# Reshaping a nanobody against a RelE/StbE toxin

The surface this nanobody covered was made of helices lying beside a few strands, together with the very start of the target's chain. It belonged to a bacterial mRNA interferase of the RelE/StbE family, the toxin of a type II toxin-antitoxin system.

Target: MRTIERSSTFKRDYKHTKANPQHRSDLDALVMKILAALVADQTLPASNRDHALSGQWTGNRECHIKPDLLLVYRKLDHNILRLVRLGSHSELFS

Starting nanobody: QVQLVESGGGLVQAEGSLRLSCLVSGDFKYVLSLGWYRQAPGKQREFVARISSDGSTEYADSVRGRFTISKDNSKKTLYLQMGSLQPEDTAVYYCRLSKLTSYWGQGTQVTVSS

The predicted pose of the binder on its target:
Amino acid sequence: MRTIERSSTFKRDYKHTKANPQHRSDLDALVMKILAALVADQTLPASNRDHALSGQWTGNRECHIKPDLLLVYRKLDHNILRLVRLGSHSELFS
Amino acid sequence: QVQLVESGGGLVQAEGSLRLSCLVSGDFKYVLSLGWYRQAPGKQREFVARISSDGSTEYADSVRGRFTISKDNSKKTLYLQMGSLQPEDTAVYYCRLSKLTSYWGQGTQVTVSS
């Protein structure tokens, strides 16, 4: 299993997202389900739309926690899962 | 908040055995794994053993077959049964709880004499 590292920005993104009433009650459960799969190098379901990013984000991947709630992450070596960003498409890419 | 307190360390002769305990208190929601790490003087902290939330176990190659990780959910205690101890197992052993944030105990010293 991989060790989780969180960027400073991810910590702020998580706190901000948790404060949103639309995410408050289910954020922890949904995120932790995805993280359990990622740390074990398991393939995510198609509904999570997991894919590689390009351009300035090259080396990162994105998946959908919800249709408009995105996790940006990076796998380093064989032993680290780095959590980079969490938020809506407009919060992360506009 | 999570707190971890290790115990059971000490001095033991080579080929001996010890059992480490880690008492866990606080918020148990969404735990991914519980594990043991160790750090010998002048070396980096290294992985020893892990038990995941689904009950699966993982061991470092250096301890496989000699160490057994287990947990008792009713006592909120993680164990490490260490057998066939060798001088190179001498280290401070740390308990770790992994969720979104990782939590560490203060460590317990294990010294294996030849």

Every structure and binding outcome here was predicted by computer, not measured. Residues are numbered sequentially along each chain, not by an antibody scheme, and all replacements were in the binder.

Step 1. With glutamine in place of Ser98, the nanobody was predicted to bind better than the starting design. Serine, in CDR3, had made no lasting contact, whereas glutamine just reached the target's Arg2, Thr3 and Ile4. Its extra length probably helped, and this became the running best.

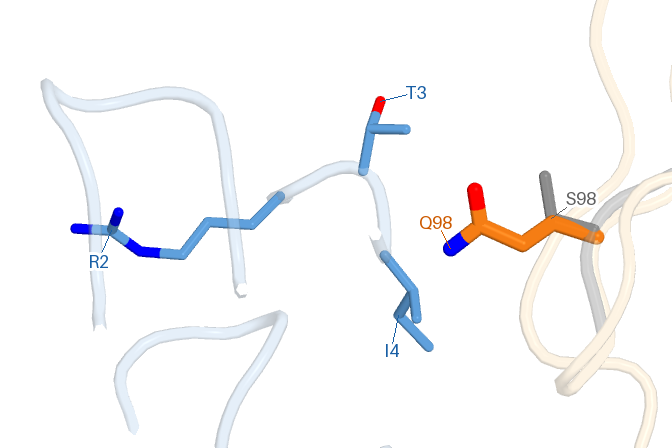
Glutamine (orange) in place of Ser98 (gray), with the target's Arg2, Thr3 and Ile4 (blue). The close-ups each come from a single predicted structure, whose polar contacts are dashed; only those that persist from model to model count as bonds in the text.

Step 2. A variant with valine in place of Leu32 and tryptophan in place of Leu100 was set against the running best, and its computed binding was about the same. In CDR1, valine kept the target's Ala36 and traded Ile4 and Met32 for Leu35. In CDR3, tryptophan added the target's Phe10, Met32, Leu35 and Leu83 to leucine's partners, Arg6 and Tyr14. Losses elsewhere, including hydrogen bonds from the binder's Glu58 and Thr101, may have offset this. Neither replacement was kept.

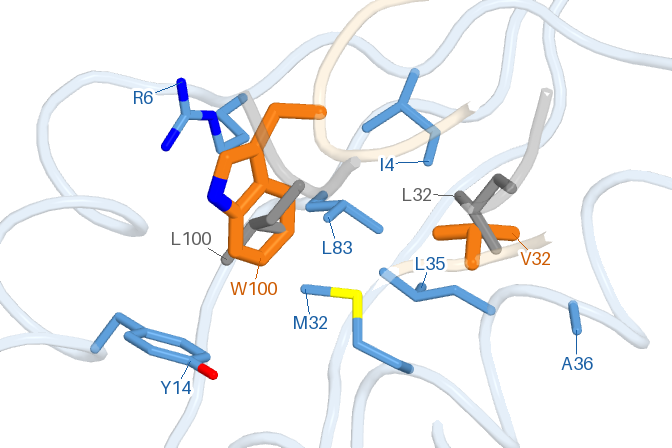
Valine in place of Leu32 and tryptophan in place of Leu100, with target residues including Tyr14, Met32 and Leu35.

Step 3. Threonine in place of Ser33 and isoleucine in place of Lys99 yielded a binder expected to grip far less firmly. The original residues had only grazed the target, at Met1 and at Ile4 and Met32 respectively. The variant could not be placed reliably, leaving no contacts to explain the drop, and it was discarded.

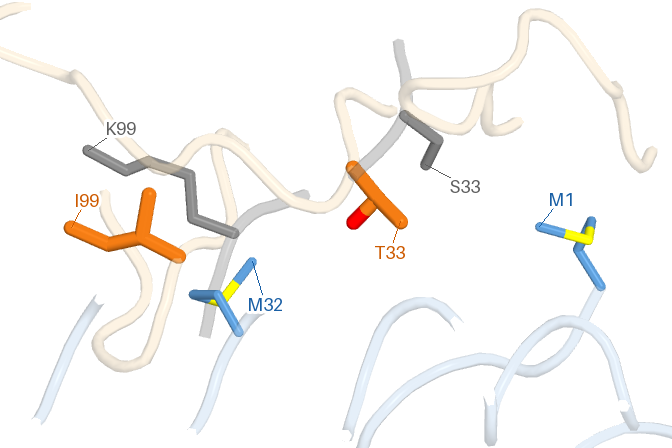
Threonine in place of Ser33 and isoleucine in place of Lys99, with the target's Met1 and Met32.

Step 4. With asparagine in place of Ser53 in CDR2 and glycine in place of Ser102 in CDR3, the modelled interaction was strengthened. Neither position touched the target consistently before or after, but the binder's Gln98 now settled against the target's Ile4, suggesting an indirect effect on loop shape. Both were carried forward.

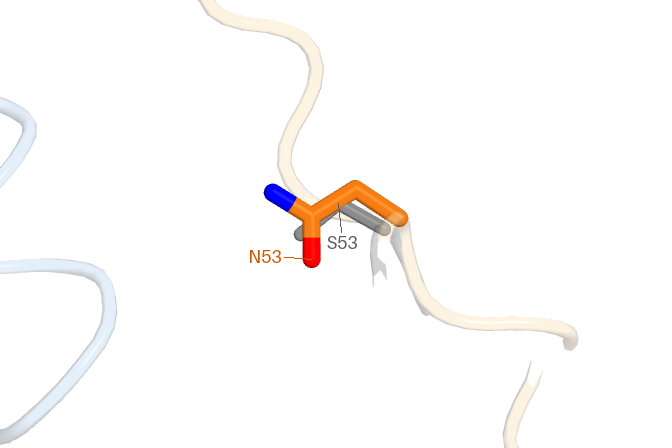
Asparagine in place of Ser53, with no target residue near enough to draw.

Step 5. Given asparagine in place of Tyr30 and lysine in place of Arg96, the nanobody was predicted to bind far worse. The CDR1 tyrosine had lain across the target's helical Asp28, Ala29 and Met32, and the smaller asparagine missed Ala29. Lysine lost arginine's light touch on the target's Thr3 and Ile4, and the binder's Gln98 slipped off Ile4. Either replacement could have been responsible, and both were dropped.

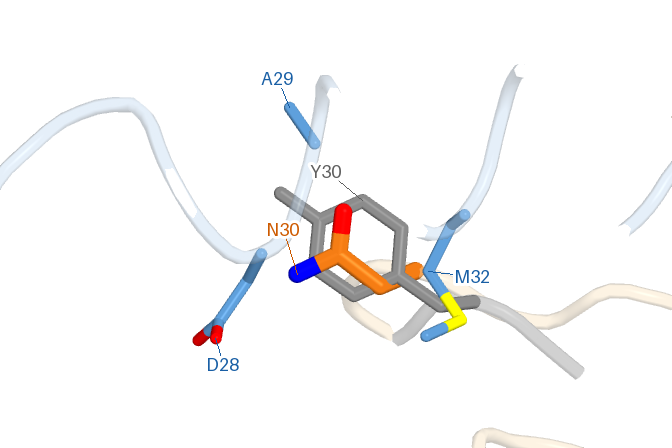
Asparagine in place of Tyr30, with the target's Asp28, Ala29 and Met32.

Step 6. Set against the running best, a variant with phenylalanine in place of Leu32 and tyrosine in place of Glu58 was far inferior in computed binding. Leucine had rested on the target's Met32 and Ala36, and the CDR2 glutamate had hydrogen-bonded to its Met1 backbone. No dependable binding arrangement emerged, perhaps because the rings were too bulky, and the pair was rejected.

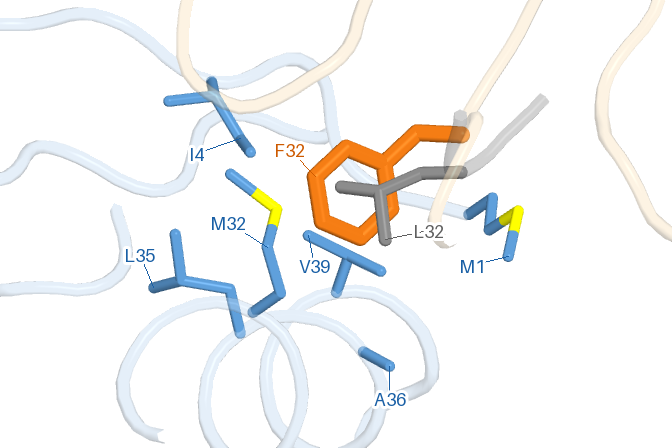
Phenylalanine in place of Leu32, with target residues including Met32, Leu35 and Ala36.

Step 7. Tryptophan in place of Leu100, this time alone, yielded a far weaker predicted grip and was not kept. Leucine's seat on the target's Arg6 and Tyr14 gave way to an uncertain placement. The large ring may have been tolerable in step 2 only because the smaller Val32 in the binder left room.

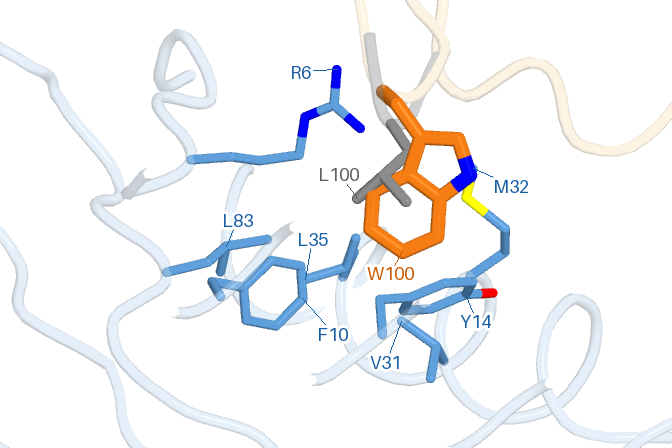
Tryptophan in place of Leu100, with target residues including Arg6, Phe10 and Tyr14.

Step 8. In the variant with alanine in place of Arg50 and glutamate in place of Thr101, the modelled interaction was strengthened. Hydrogen bonds to the target's Met1 backbone and Arg6, respectively, faded to glancing contacts. However, the binder's Gln98 gained a hydrogen bond to the target's Ile4 backbone, and its Leu32 reached the target's Leu35. Removing a long arginine from CDR2 may have allowed a closer fit, or glutamate may have suited the positive Arg6. Both joined the running best.

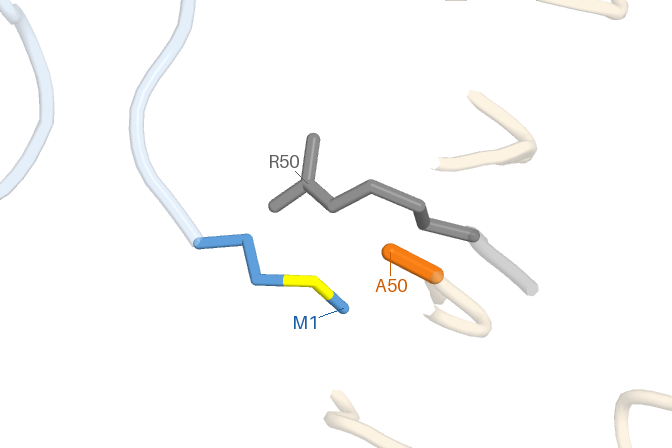
Alanine in place of Arg50, with the target's Met1.

Step 9. With serine in place of Asp54 and tyrosine in place of Gln98, the nanobody was expected to bind far worse. The CDR2 aspartate had merely brushed the target's Gln42, so losing glutamine's hold on Ile4 seemed the likelier cause, though there was no trustworthy complex to confirm it. Neither was retained.

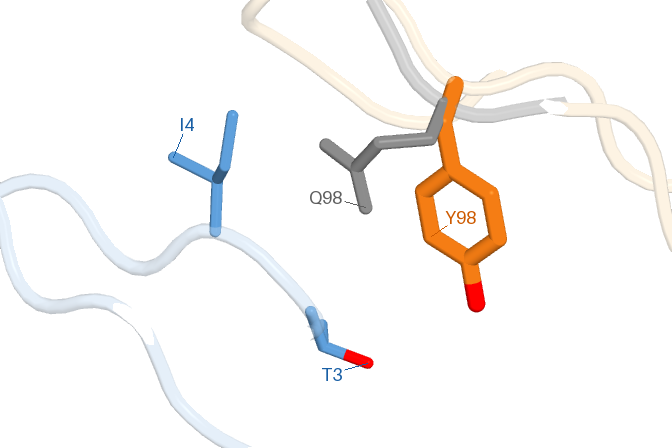
Tyrosine in place of Gln98, with the target's Thr3 and Ile4.

Step 10. Alanine in place of Gln98 was compared with the running best, and its predicted binding was far inferior. Both the packing and the backbone hydrogen bond at the target's Ile4 disappeared. A methyl group was apparently too short to reach that strand, so glutamine stayed.

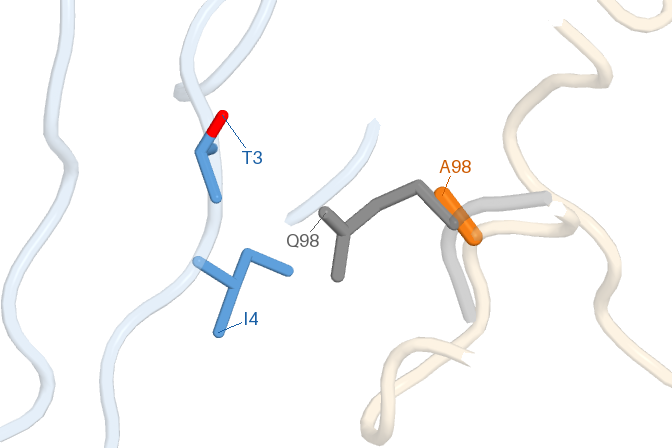
Alanine in place of Gln98, with the target's Thr3 and Ile4.

Step 11. Glutamate in place of Tyr30 gave a binder computed to hold on far less firmly. It still lay against the target's Met32, but lost the ring's packing on Asp28 and Ala29 and brought a negative charge close to Asp28. Repulsion probably compounded the lost surface, and tyrosine was kept.

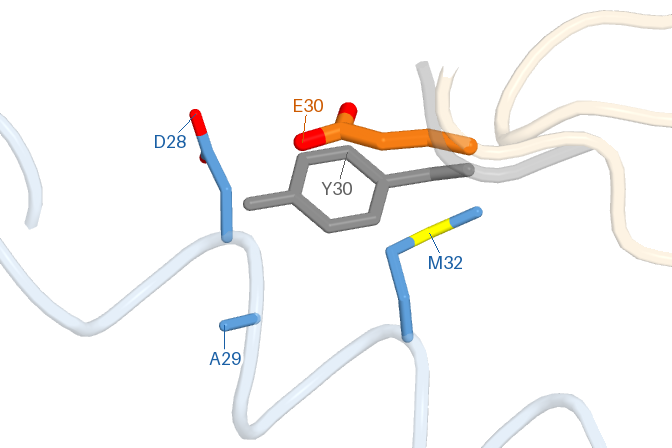
Glutamate in place of Tyr30, with the target's Asp28, Ala29 and Met32.

Step 12. With valine in place of Leu32, now on its own, the predicted interaction was strengthened. Valine kept the target's Met32, Leu35 and Ala36 and added Ile4 and Val39. The binder's Ser52 gained a hydrogen bond to the target's Ala36 backbone, while its Leu100 left the target's Met32 and hydrogen-bonded through its own backbone to Arg6. The shorter side chain seemingly let the surfaces draw together, and it was carried forward.

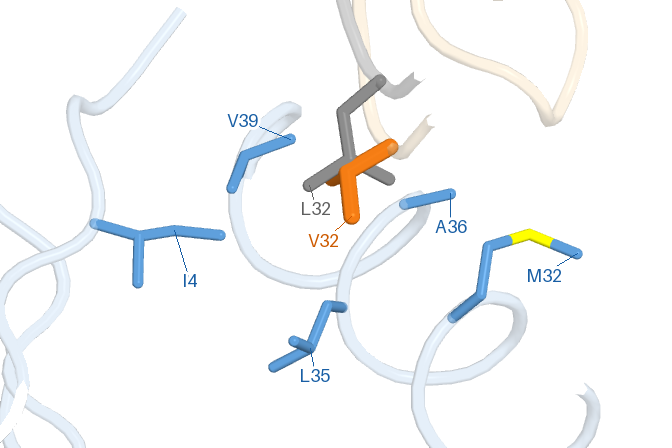
Valine in place of Leu32, with the target's Ile4, Met32, Leu35, Ala36 and Val39.

Step 13. Given leucine in place of Gln98, the nanobody was predicted to bind far worse. Both residues leaned on the target's Ile4, so the contacts did not explain the result. Possibly a polar amide suited the strand's backbone better than a hydrocarbon did. Glutamine remained.

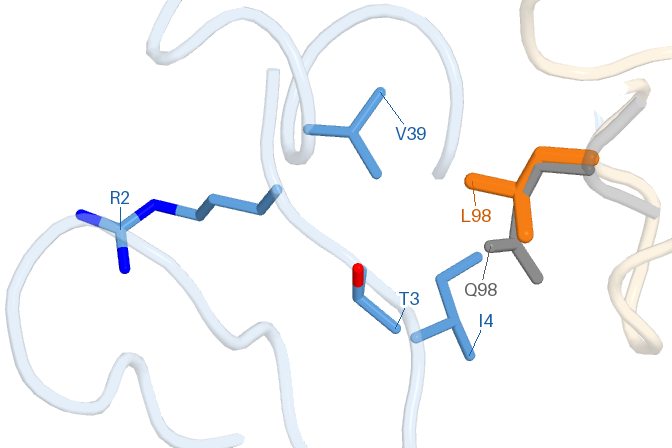
Leucine in place of Gln98, with the target's Arg2, Thr3, Ile4 and Val39.

Step 14. Serine in place of Gly102, a reversion, was set against the running best, and its computed binding was practically indistinguishable. Neither residue engaged the target, and new hydrogen bonds from the binder's Arg96 and Gln98 brought no clear benefit. This hinted that Asn53 had mattered more in step 4, although the design had changed since. Glycine stayed.

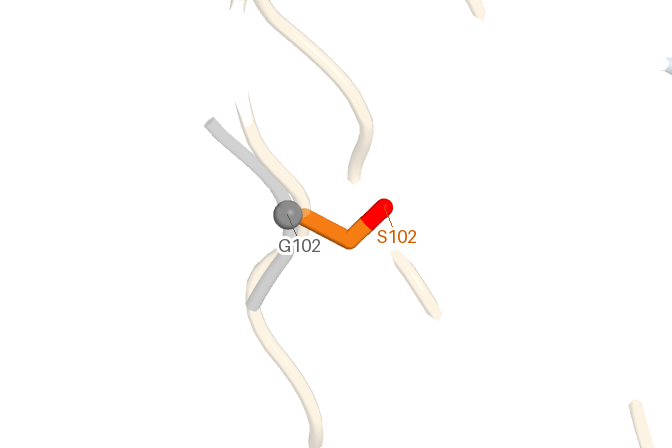
Serine in place of Gly102, with no target residue near enough to draw.

Step 15. Aspartate in place of Asn53 and serine in place of Gln98 yielded a far looser predicted grip. Aspartate still met the target's Met32, but serine fell short of Ile4, and the binder's Ser52 lost its hydrogen bond to the target's Ala36. The short serine was the natural suspect after steps 1 and 10, though aspartate may have contributed. Both were discarded.

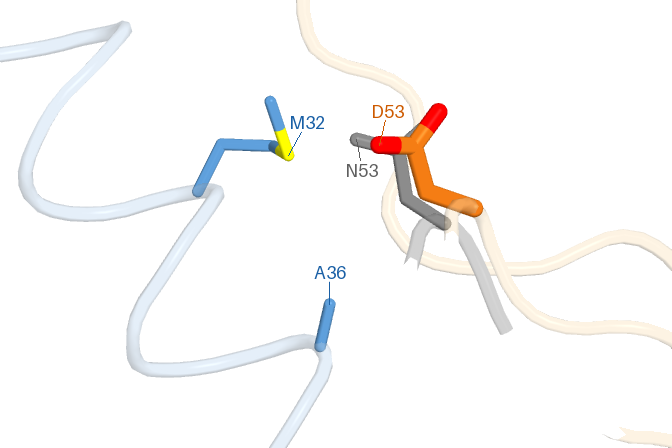
Aspartate in place of Asn53, with the target's Met32 and Ala36.

Step 16. With proline in place of Ile51, the modelled interaction was greatly weakened. Both residues only skimmed the target's Met1, but the flanking Ala50 and Ser52 of the binder lost their packing there, and Ser52 also lost its hydrogen bond. Proline restricts the backbone and probably distorted CDR2, so isoleucine stayed.

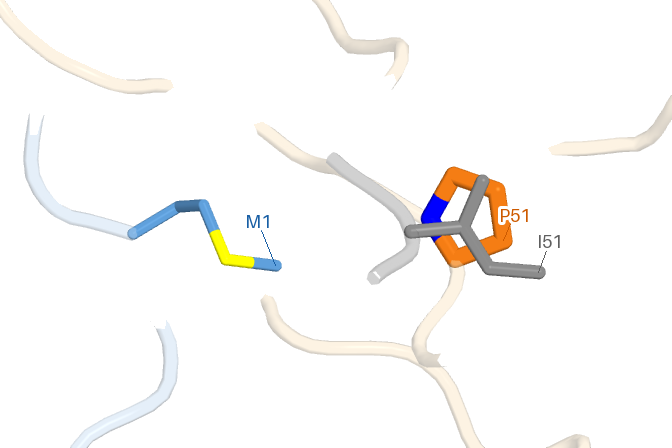
Proline in place of Ile51, with the target's Met1.

Step 17. With glycine in place of Tyr30 and isoleucine in place of Leu100, the nanobody was expected to bind far worse. Glycine left only a faint contact with the target's Met32. Isoleucine spread onto the target's Phe10, Met32 and Leu83, but the backbone hydrogen bond to Arg6 was lost. The missing ring plausibly mattered, though the two effects could not be separated. Neither was kept.

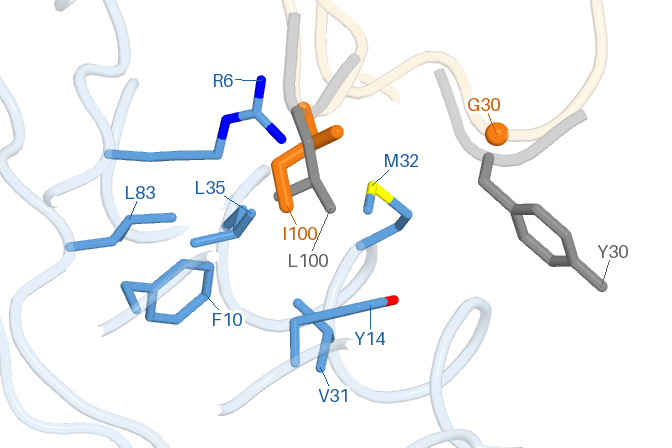
Glycine in place of Tyr30 and isoleucine in place of Leu100, with target residues including Arg6, Tyr14 and Met32.

The best design overall came from step 12 and was predicted to bind far better than the start, with a confidently modelled interface. Its replacements were Val32, Ala50, Asn53, Gln98, Glu101 and Gly102.

Final nanobody: QVQLVESGGGLVQAEGSLRLSCLVSGDFKYVVSLGWYRQAPGKQREFVAAISNDGSTEYADSVRGRFTISKDNSKKTLYLQMGSLQPEDTAVYYCRLQKLEGYWGQGTQVTVSS

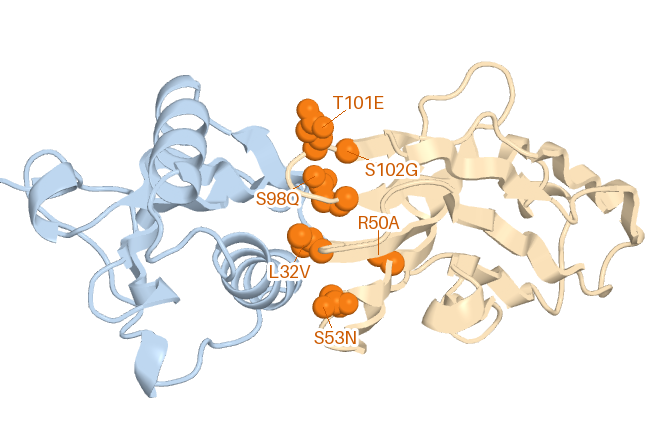
The whole final complex, with the target pale blue, the binder pale orange and side chains that differ from the start as orange spheres.

For this target, the predictions favored tyrosine at binder position 30, covering the helix at Asp28, Ala29 and Met32, and a compact hydrophobic valine at 32, among the target's Ile4, Met32, Leu35, Ala36 and Val39. At binder position 98 they favored glutamine, both long and polar, beside the Ile4 strand, and at 100 a leucine against the target's Arg6 and Tyr14. In CDR2, Ala50 and Asn53 added packing, while Ser52 and Glu58 hydrogen-bonded to the target's backbone.

They argued against a negative charge at binder position 30, and probably small residues there too, as well as short or purely hydrophobic side chains at 98 and proline at 51. Large rings at 32 or 100 never came with a predicted gain, suggesting that a close fit suited this surface better than added bulk.